Target, a core-binding (CB) domain-containing protein from Aphanomyces: MTSRSSSTIEEARRNRISEDTRTGYASGINQVVKWAKLVYKNNLLRESSESACGYSLDLSEFSYNDFLEFLVWTVRNKPAIQPGTLSSYRSATKSLYKDHNLAIPDEFT

Starting antibody Fv, with heavy (H:) and light (L:) chains each numbered sequentially: VH: EVQLVESGGGLVQPGGSLRLSCAASGFTFRKSVMVWVRQAPGKGLEWVAFILPGEDDTYYADTMKGRFTISRDNSKNTLYLQMNSLRAEDTAVYYCTRLQYNEDQRGVWGQGTLVTVSS VL: DIQMTQSPSSLSASVGDRVTITCSASSSVYDVYWYQQKPGKSPKPWIYRTSNLVSGVPSRFSGSGSGTDFTLTISSLQPEDFATYYCQHMDTDGLTFGQGTKVEIK

This is the structural model for those sequences.
């Protein structure tokens, strides 16, 4: 019973989104991480073996204002970026909160 | 106080290899964006590569891709540039630098190390 | 893949002159950085994020611009200002220098 309950919870979490969507979200989070490294906001990052670059967002430090800074910086440096790509960064960030069983800050919704 | 010192330059034949080193001191190296820039005699500055915090976030100028590898050893506060398949056009002074983004990330350049690729 | 084009490539000016150097990007960029280099020396950081003077840079220097067009201005040229000036842009994918502007004594 315990094993099945654990497996059912993990299965639900894993099936919350498709694998293609999950891969796209990882790419989006990587862009936010790269930005933070480039602009010397390393306090927003934590080391992570799950990430290919060795870092992920520290959700206890990363705020909606930080996300807005990332978006403004991105649009100004990549003016041809598609609106759908910007929306995908927001969705990826929200998904990261959900994956860690954290409440999504109201400003993201 | 903040200092970068390049080494490893010298004379090498075309097709040869060299590894440049840049010793850093006076700042938190592992959190810094580090850059290699070169300058051919009498020419302007040309970006070679940069590496973000972390040891696998590397970016290269198109003309360097495939021949040069930037790396860092955060435990030794050292930046590296592995140069392979060297050509005469790679003759330059190679600088390592930490770019200034904000007032508290002081920008600094090393003195440079000369690489001469000649028969 | 952004190109940075400086203009002019060189100029001759007298002490006391107002000097303006331009840097044009092939597409919109967020910020531009400027460097001063004297012969035989390493470049020095001069202006960061378009308009902020690096500590120790004289107040006769200023930077401005947005979008694709950026300038470095020297309000009253001094003997120690004769050098080559480079603009630079950087993002998550790459870094590009302008070709440089040499400021010489007339």
């Amino acid at each position: 019973m315990t094993s099945r309950s654990s497996s059912t919870i993990e299965e639900a979490r894993r099936n919350r989104i498709s694998e293609d969507t999950r891969t796209g979200y990882a790419s989006g989070i990587n862009q936010v991480v790269k930005w933070a490294k480039l602009v010397y906001k390393n306090n927003l990052l934590r080391e992570s073996s799950e990430s290919a670059c060795g870092y992920s967002l520290d959700l206890s430090e990363f705020s909606y204002n930080d996300f807005l800074e990332f978006l403004v910086w991105t649009v100004r440096n990549k003016p041809a970026i598609q609106p759908g790509t910007l929306s995908s960064y927001r969705s990826a960030t929200k998904s990261l909160y959900k994956d860690h069983n954290l409440a999504i800050p109201d400003e993201f919704t | 106080e903040v200092q970068l010192v390049e080494s490893g330059g010298g004379l090498v034949q075309p097709g040869g290899s060299l590894r440049l080193s840049c010793a850093a001191s006076g700042f938190t190296f592992r959190k810094s964006v580090m850059v290699w820039v070169r300058q051919a005699p009498g020419k302007g500055l040309e970006w070679v590569a940069f590496i973000l915090p972390g040891e696998d976030d590397t970016y290269y100028a198109d003309t360097m891709k495939g021949r040069f590898t930037i790396s860092r050893d955060n435990s030794k506060n050292t930046l590296y540039l592995q140069m392979n398949s060297l050509r005469a056009e790679d003759t330059a002074v190679y600088y390592c630098t930490r770019l200034q983004y904000n007032e508290d990330q002081r920008g600094v350049w090393g003195q440079g190390t000369l690489v001469t690729v000649s028969s | 893949d952004i190109q940075m084009t400086q203009s002019p490539s060189s100029l001759s000016a007298s002490v006391g002159d107002r000097v303006t150097i331009t840097c044009s990007a092939s597409s919109s960029v967020y910020d531009v950085y400027w460097y001063q280099q004297k012969p035989g020396k390493s470049p020095k950081p001069w202006i960061y994020r378009t308009s902020n003077l690096v500590s120790g840079v004289p107040s006769r220097f200023s930077g401005s611009g947005s979008g694709t067009d950026f300038t470095l201005t020297i309000s009253s040229l001094q003997p120690e200002d004769f050098a080559t000036y480079y603009c630079q842009h950087m993002d998550t994918d790459g870094l590009t220098f302008g070709q440089g502007t040499k400021v010489e004594i007339k």

All structures and binding outcomes here are computed predictions, and none has been measured.

## Mutant 1

H:Ser32 in CDR-H1 grazes the target's Tyr40, while H:Pro53 in CDR-H2 rests against Lys37 and makes a backbone hydrogen bond to it. Which way does H:S32T + H:P53K move predicted binding?

Result: Upward, and this mutant becomes the reference. H:Thr32 packs against Tyr40, and H:Lys53 keeps the Lys37 contacts while reaching Asn42 and Tyr55. The added methyl and the longer side chain may both contribute.

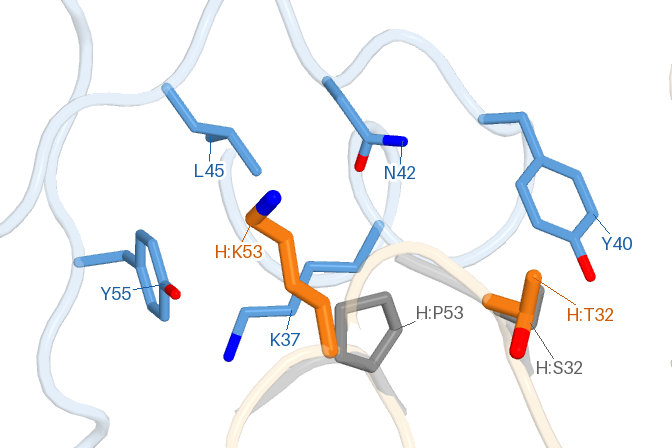
H:S32T + H:P53K near Lys37, Tyr40, Asn42 and Tyr55, with old side chains gray, new ones orange and target residues blue. Only one of the repeated predictions is pictured each time, with dashes for its possible hydrogen bonds; some don't hold up in repeat predictions, and the text doesn't count them.

## Mutant 2

In CDR-L3, L:Asp91 touches the target's Trp73, and L:Thr92 touches Lys34 and Trp73. Does L:D91E + L:T92V improve or worsen predicted binding?

Result: It worsens it greatly, leaving no reliable pose. The longer acid may fit poorly, or threonine's hydroxyl may be missed.

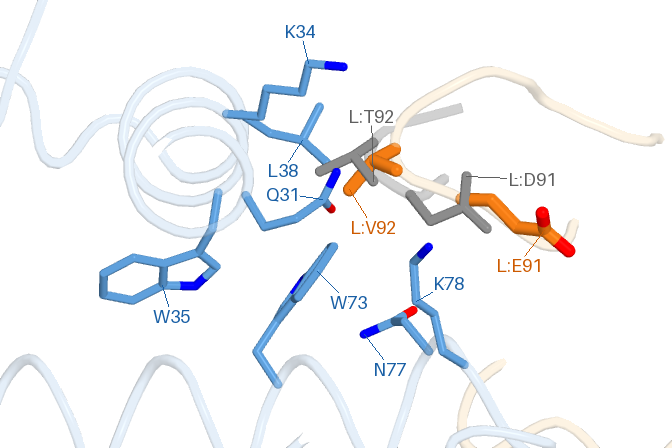
L:D91E + L:T92V beside Lys34, Trp73 and Lys78.

## Mutant 3

L:Tyr30 in CDR-L1 lies against the target's Val72, Trp73 and Arg76, with a backbone hydrogen bond to Asn77. L:Thr92 meets Lys34 and Trp73. Is L:Y30F + L:T92I predicted to bind worse than the reference?

Result: Yes, far worse, and its placement is uncertain. Both substitutions remove a hydroxyl, but suspicion leans toward L:Thr92, which the previous mutant also replaced.

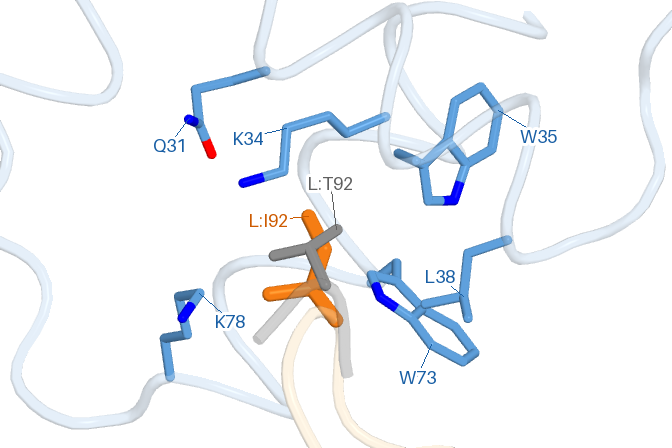
L:T92I among Lys34, Trp73 and Lys78.

## Mutant 4

H:Asp57 in CDR-H2 forms a salt bridge with the target's Lys37, and L:Thr92 sits against Lys34 and Trp73. With H:D57P + L:T92Y, does the modelled hold change?

Result: Yes, it weakens sharply, with no trustworthy pose. Proline cannot form the salt bridge, and tyrosine may be too bulky for threonine's place.

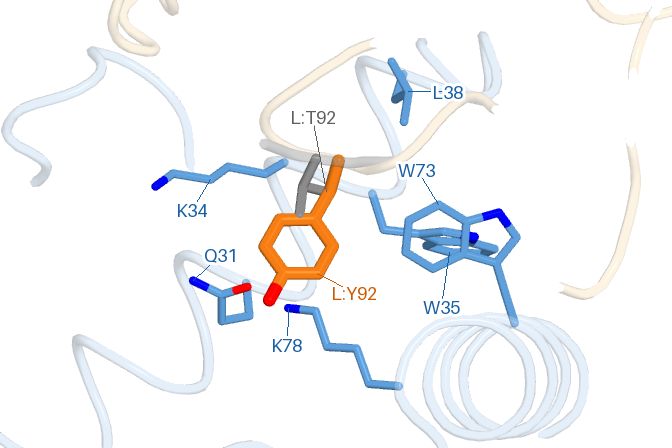
L:T92Y laid onto the reference pose, near Lys34 and Trp73.

## Mutant 5

In CDR-H2, H:Phe50 contacts the target's Leu38, and H:Gly54 brushes Tyr55. In which direction does H:F50P + H:G54E take predicted binding?

Result: Steeply downward, and the complex is poorly defined. Proline may distort the strand entering the loop, or the turn may need glycine's flexibility.

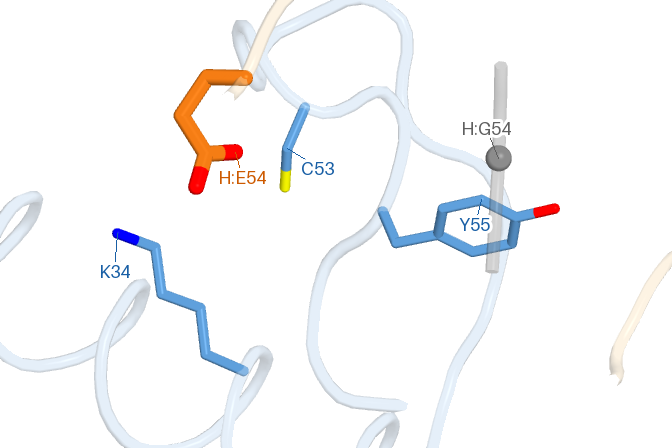
H:G54E laid onto the reference pose, near Cys53 and Tyr55.

## Mutant 6

H:Gln105 in CDR-H3 packs against the target's Tyr40, while L:Met90 in CDR-L3 only skims Leu38, Trp73 and Asn77. Is H:Q105V + L:M90I expected to help or harm binding?

Result: Neither; it looks neutral and is not kept. H:Val105 still meets Tyr40. L:Ile90 and H:Leu52 now pack against Leu38 as H:Phe50 lets go, so contacts seem mostly to be traded.

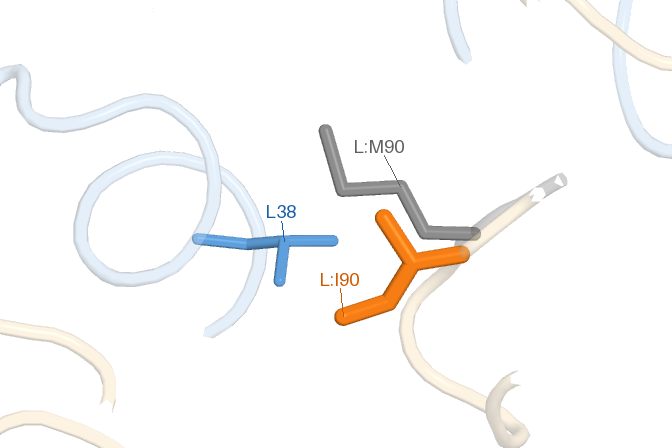
L:M90I next to Leu38.

## Mutant 7

H:Val33 in CDR-H1 holds the target's Tyr40 through packing and a backbone hydrogen bond. L:Ser28 in CDR-L1 touches Pro79 and hydrogen-bonds to Arg76's backbone. Is H:V33I + L:S28T a poorer predicted binder than the reference?

Result: Yes, much poorer, without a dependable pose. Each substitution adds just one carbon, so at least one site may have little spare room.

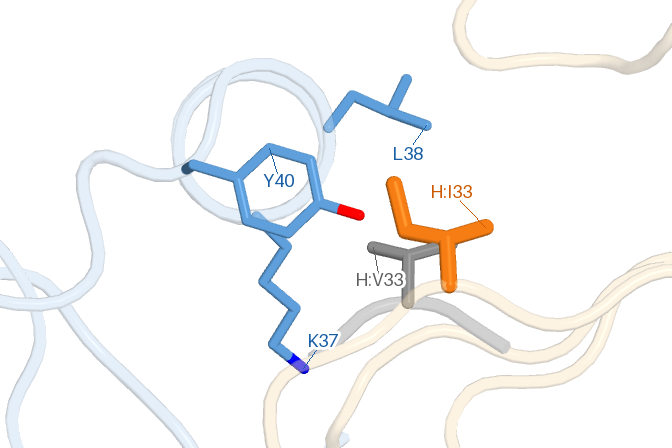
H:V33I beside Lys37, Leu38 and Tyr40.

## Mutant 8

H:Tyr59 in CDR-H2 and L:Thr92 both lean on the target's Lys34, and the threonine also meets Trp73. Does H:Y59W + L:T92P hold on any differently in the prediction?

Result: Yes, it loses much of its hold, and no clear pose emerges. Proline may bend CDR-L3 unfavorably, though the larger tryptophan ring could also interfere.

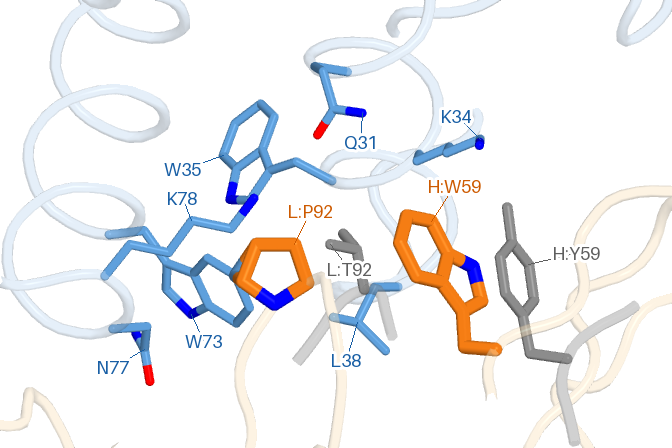
H:Y59W + L:T92P around Lys34 and Trp73.

## Mutant 9

H:Tyr59 touches the target's Lys34, and H:Tyr101 in CDR-H3 covers Val39 and Tyr40. Does predicted binding rise or fall with H:Y59F + H:Y101F?

Result: It falls a long way, and the pose becomes uncertain. Only hydroxyls are removed, and neither has a steady hydrogen bond to the target in the reference, so the contacts do not explain this.

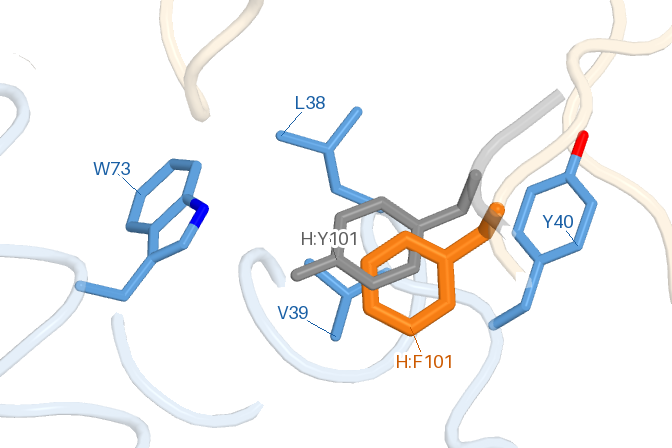
H:Y101F near Val39 and Tyr40.

## Mutant 10

H:Asp57 pairs with the target's Lys37, while L:Ser28 meets Pro79 and the Arg76 backbone. Does H:D57R + L:S28F make predicted binding better or worse?

Result: Far worse, with no convincing placement. Arginine would face Lys37 with a like charge, and phenylalanine gives up serine's hydroxyl while adding bulk. Either could be responsible.

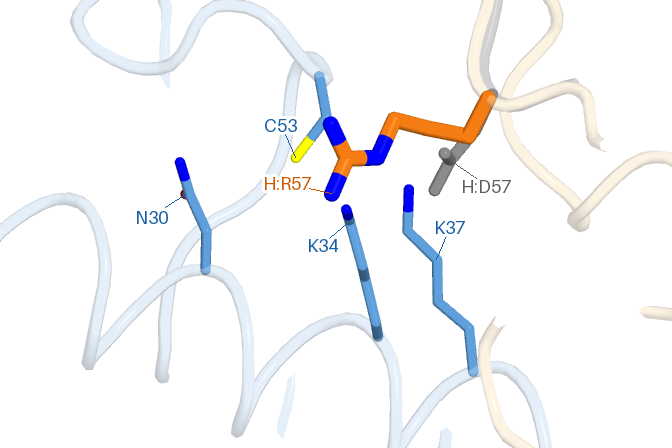
H:D57R laid onto the reference pose, near Lys34 and Lys37.

## Mutant 11

H:Gln105 touches the target's Tyr40. L:Tyr30 packs along Val72, Trp73 and Arg76, with a backbone hydrogen bond to Asn77. Is H:Q105V + L:Y30D expected to bind worse than the reference?

Result: No, it is predicted to bind better and becomes the new reference. H:Val105 stays on Tyr40. L:Asp30 hydrogen-bonds to Trp73 and Asn77, with backbone hydrogen bonds to Arg76 and Asn77. A small acid plausibly suits this polar, positively charged patch. H:Q105V was part of a neutral pair earlier, which points toward L:Y30D without isolating it.

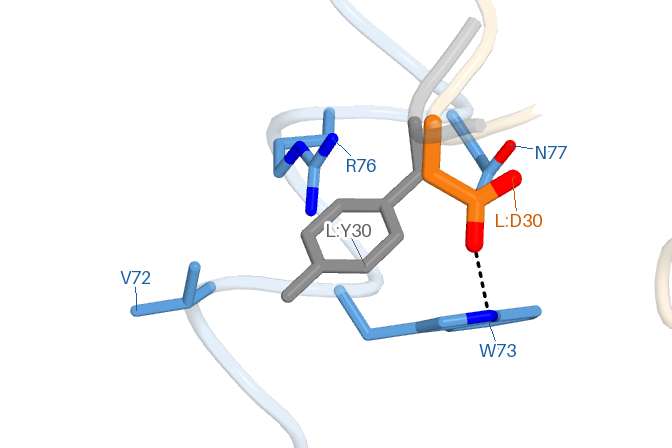
L:Y30D among Val72, Trp73, Arg76 and Asn77.

## Mutant 12

H:Lys31 in CDR-H1 makes a backbone hydrogen bond to the target's Asn42, and H:Tyr59 now both packs against and hydrogen-bonds to Lys34. Does H:K31N + H:Y59D alter the modelled grip?

Result: Yes, it holds on better and takes over as the reference. H:Asn31 keeps the backbone bond, while H:Asp59 makes no lasting target contact. Elsewhere, H:Asp56 reaches Cys53, and H:Leu99 regains a backbone bond to Tyr40 that the previous mutant lost. Both substitutions make the binder more negative, which may suit this lysine-rich surface. Evidently the ring at H:59 is dispensable here.

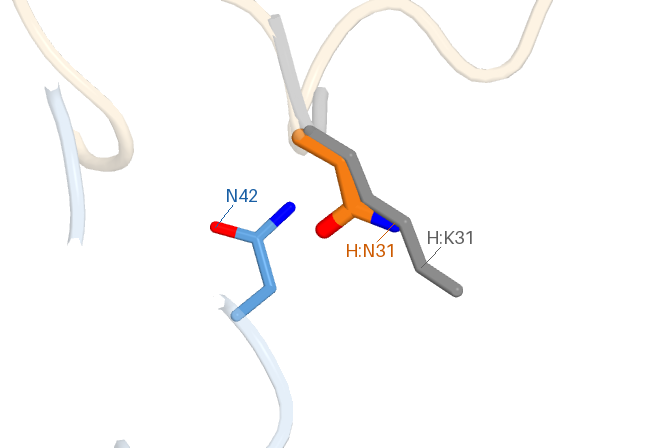
H:K31N beside Asn42.

## Mutant 13

H:Gly54 lightly touches the target's Tyr55, and L:Asp93 in CDR-L3 forms a salt bridge with Lys78. Where does H:G54R + L:D93P send predicted binding?

Result: Sharply down, with no reliable pose. Proline forfeits the salt bridge. Mutants with either charge at H:54 have now fared badly, hinting that size or backbone shape matters there.

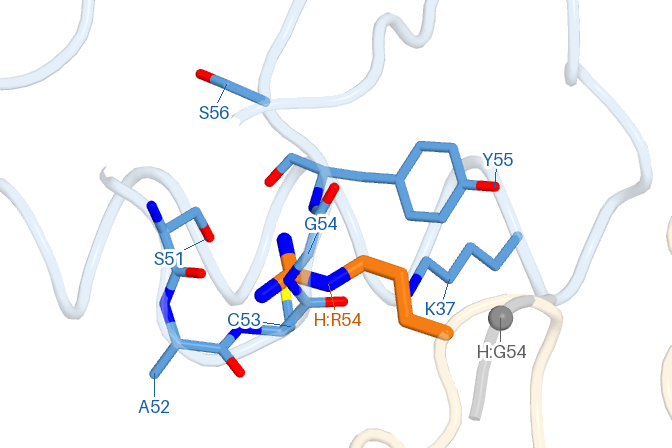
H:G54R laid onto the reference pose, near Lys37, Cys53 and Tyr55.

## Mutant 14

H:Asp104 in CDR-H3 has no persistent target contact, while L:Asp93 pairs with the target's Lys78. Does H:D104S + L:D93E strengthen or weaken predicted binding?

Result: Neither, so the reference stands. H:Ser104 also stays clear of the target, and L:Glu93 preserves the salt bridge, suggesting that either acid can serve.

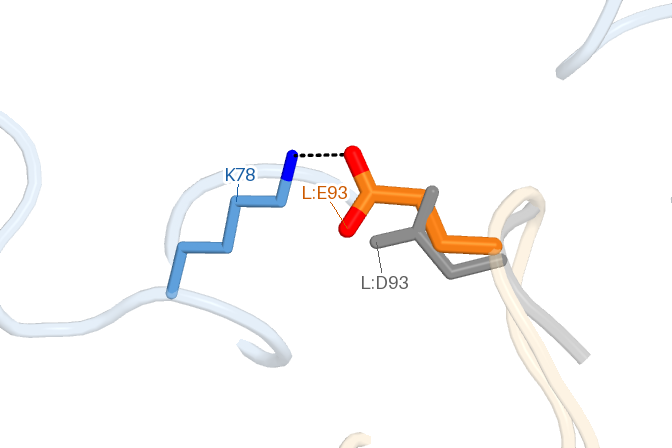
L:D93E next to Lys78.

## Mutant 15

Neither H:Asp104 nor L:Gly94 in CDR-L3 touches the target consistently. Is H:D104S + L:G94T a worse predicted binder than the reference?

Result: No, it is about the same and is not kept. Neither new side chain engages the target, probably explaining why little changes despite small contact shifts elsewhere.

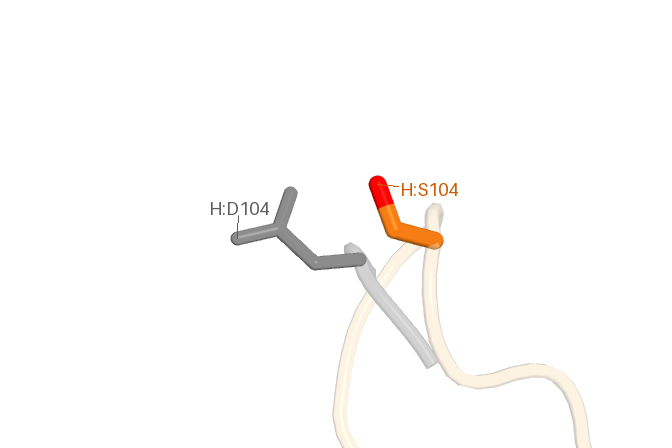
H:D104S, with no target residue close enough to be drawn.

## What the target wants

The best design is mutant 12, carrying H:K31N + H:S32T + H:P53K + H:Y59D + H:Q105V + L:Y30D. It is predicted to bind far better than the starting antibody, with a confidently modelled interface.

Final sequence: VH: EVQLVESGGGLVQPGGSLRLSCAASGFTFRNTVMVWVRQAPGKGLEWVAFILKGEDDTDYADTMKGRFTISRDNSKNTLYLQMNSLRAEDTAVYYCTRLQYNEDVRGVWGQGTLVTVSS VL: DIQMTQSPSSLSASVGDRVTITCSASSSVDDVYWYQQKPGKSPKPWIYRTSNLVSGVPSRFSGSGSGTDFTLTISSLQPEDFATYYCQHMDTDGLTFGQGTKVEIK

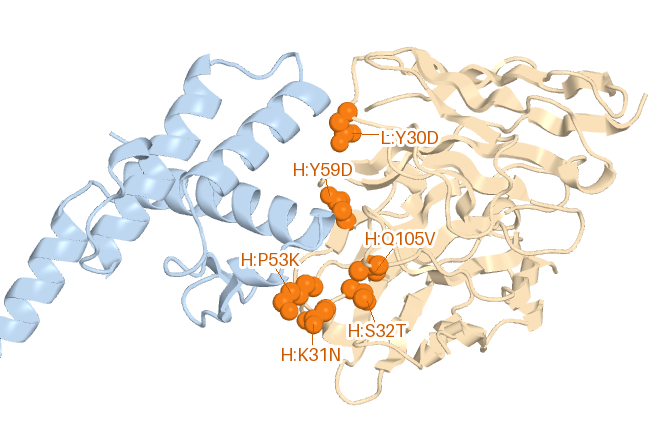
The final complex, with the target pale blue, the binder pale orange and side chains that differ from the start as orange spheres.

The predictions favor acids facing the target's basic residues: H:Asp57 at Lys37, L:Asp31 at Arg76, and aspartate or glutamate at L:93 for Lys78. They also favor a small hydrogen-bonding acid at L:30, beside Trp73 and Asn77, and a less positive pairing at H:31 and H:59.

Around the target's Tyr40, they favor compact side chains at H:Thr32 and H:Val33, the ring of H:Tyr101, and valine or glutamine at H:105. Backbone hydrogen bonds from H:31, H:33, H:53 and H:99 help seat this region. H:Lys53 offers a long side chain reaching Asn42, Leu45 and Tyr55, so positive charge is not excluded everywhere.

The predictions discourage replacing L:Thr92, H:Gly54, H:Asp57 or L:Ser28, and introducing proline at the CDR-H2 and CDR-L3 positions tried. Even conservative changes at H:Val33, H:Tyr101 and L:Asp91 deserve caution. Every substitution came with a partner, so these preferences for individual positions remain inferences.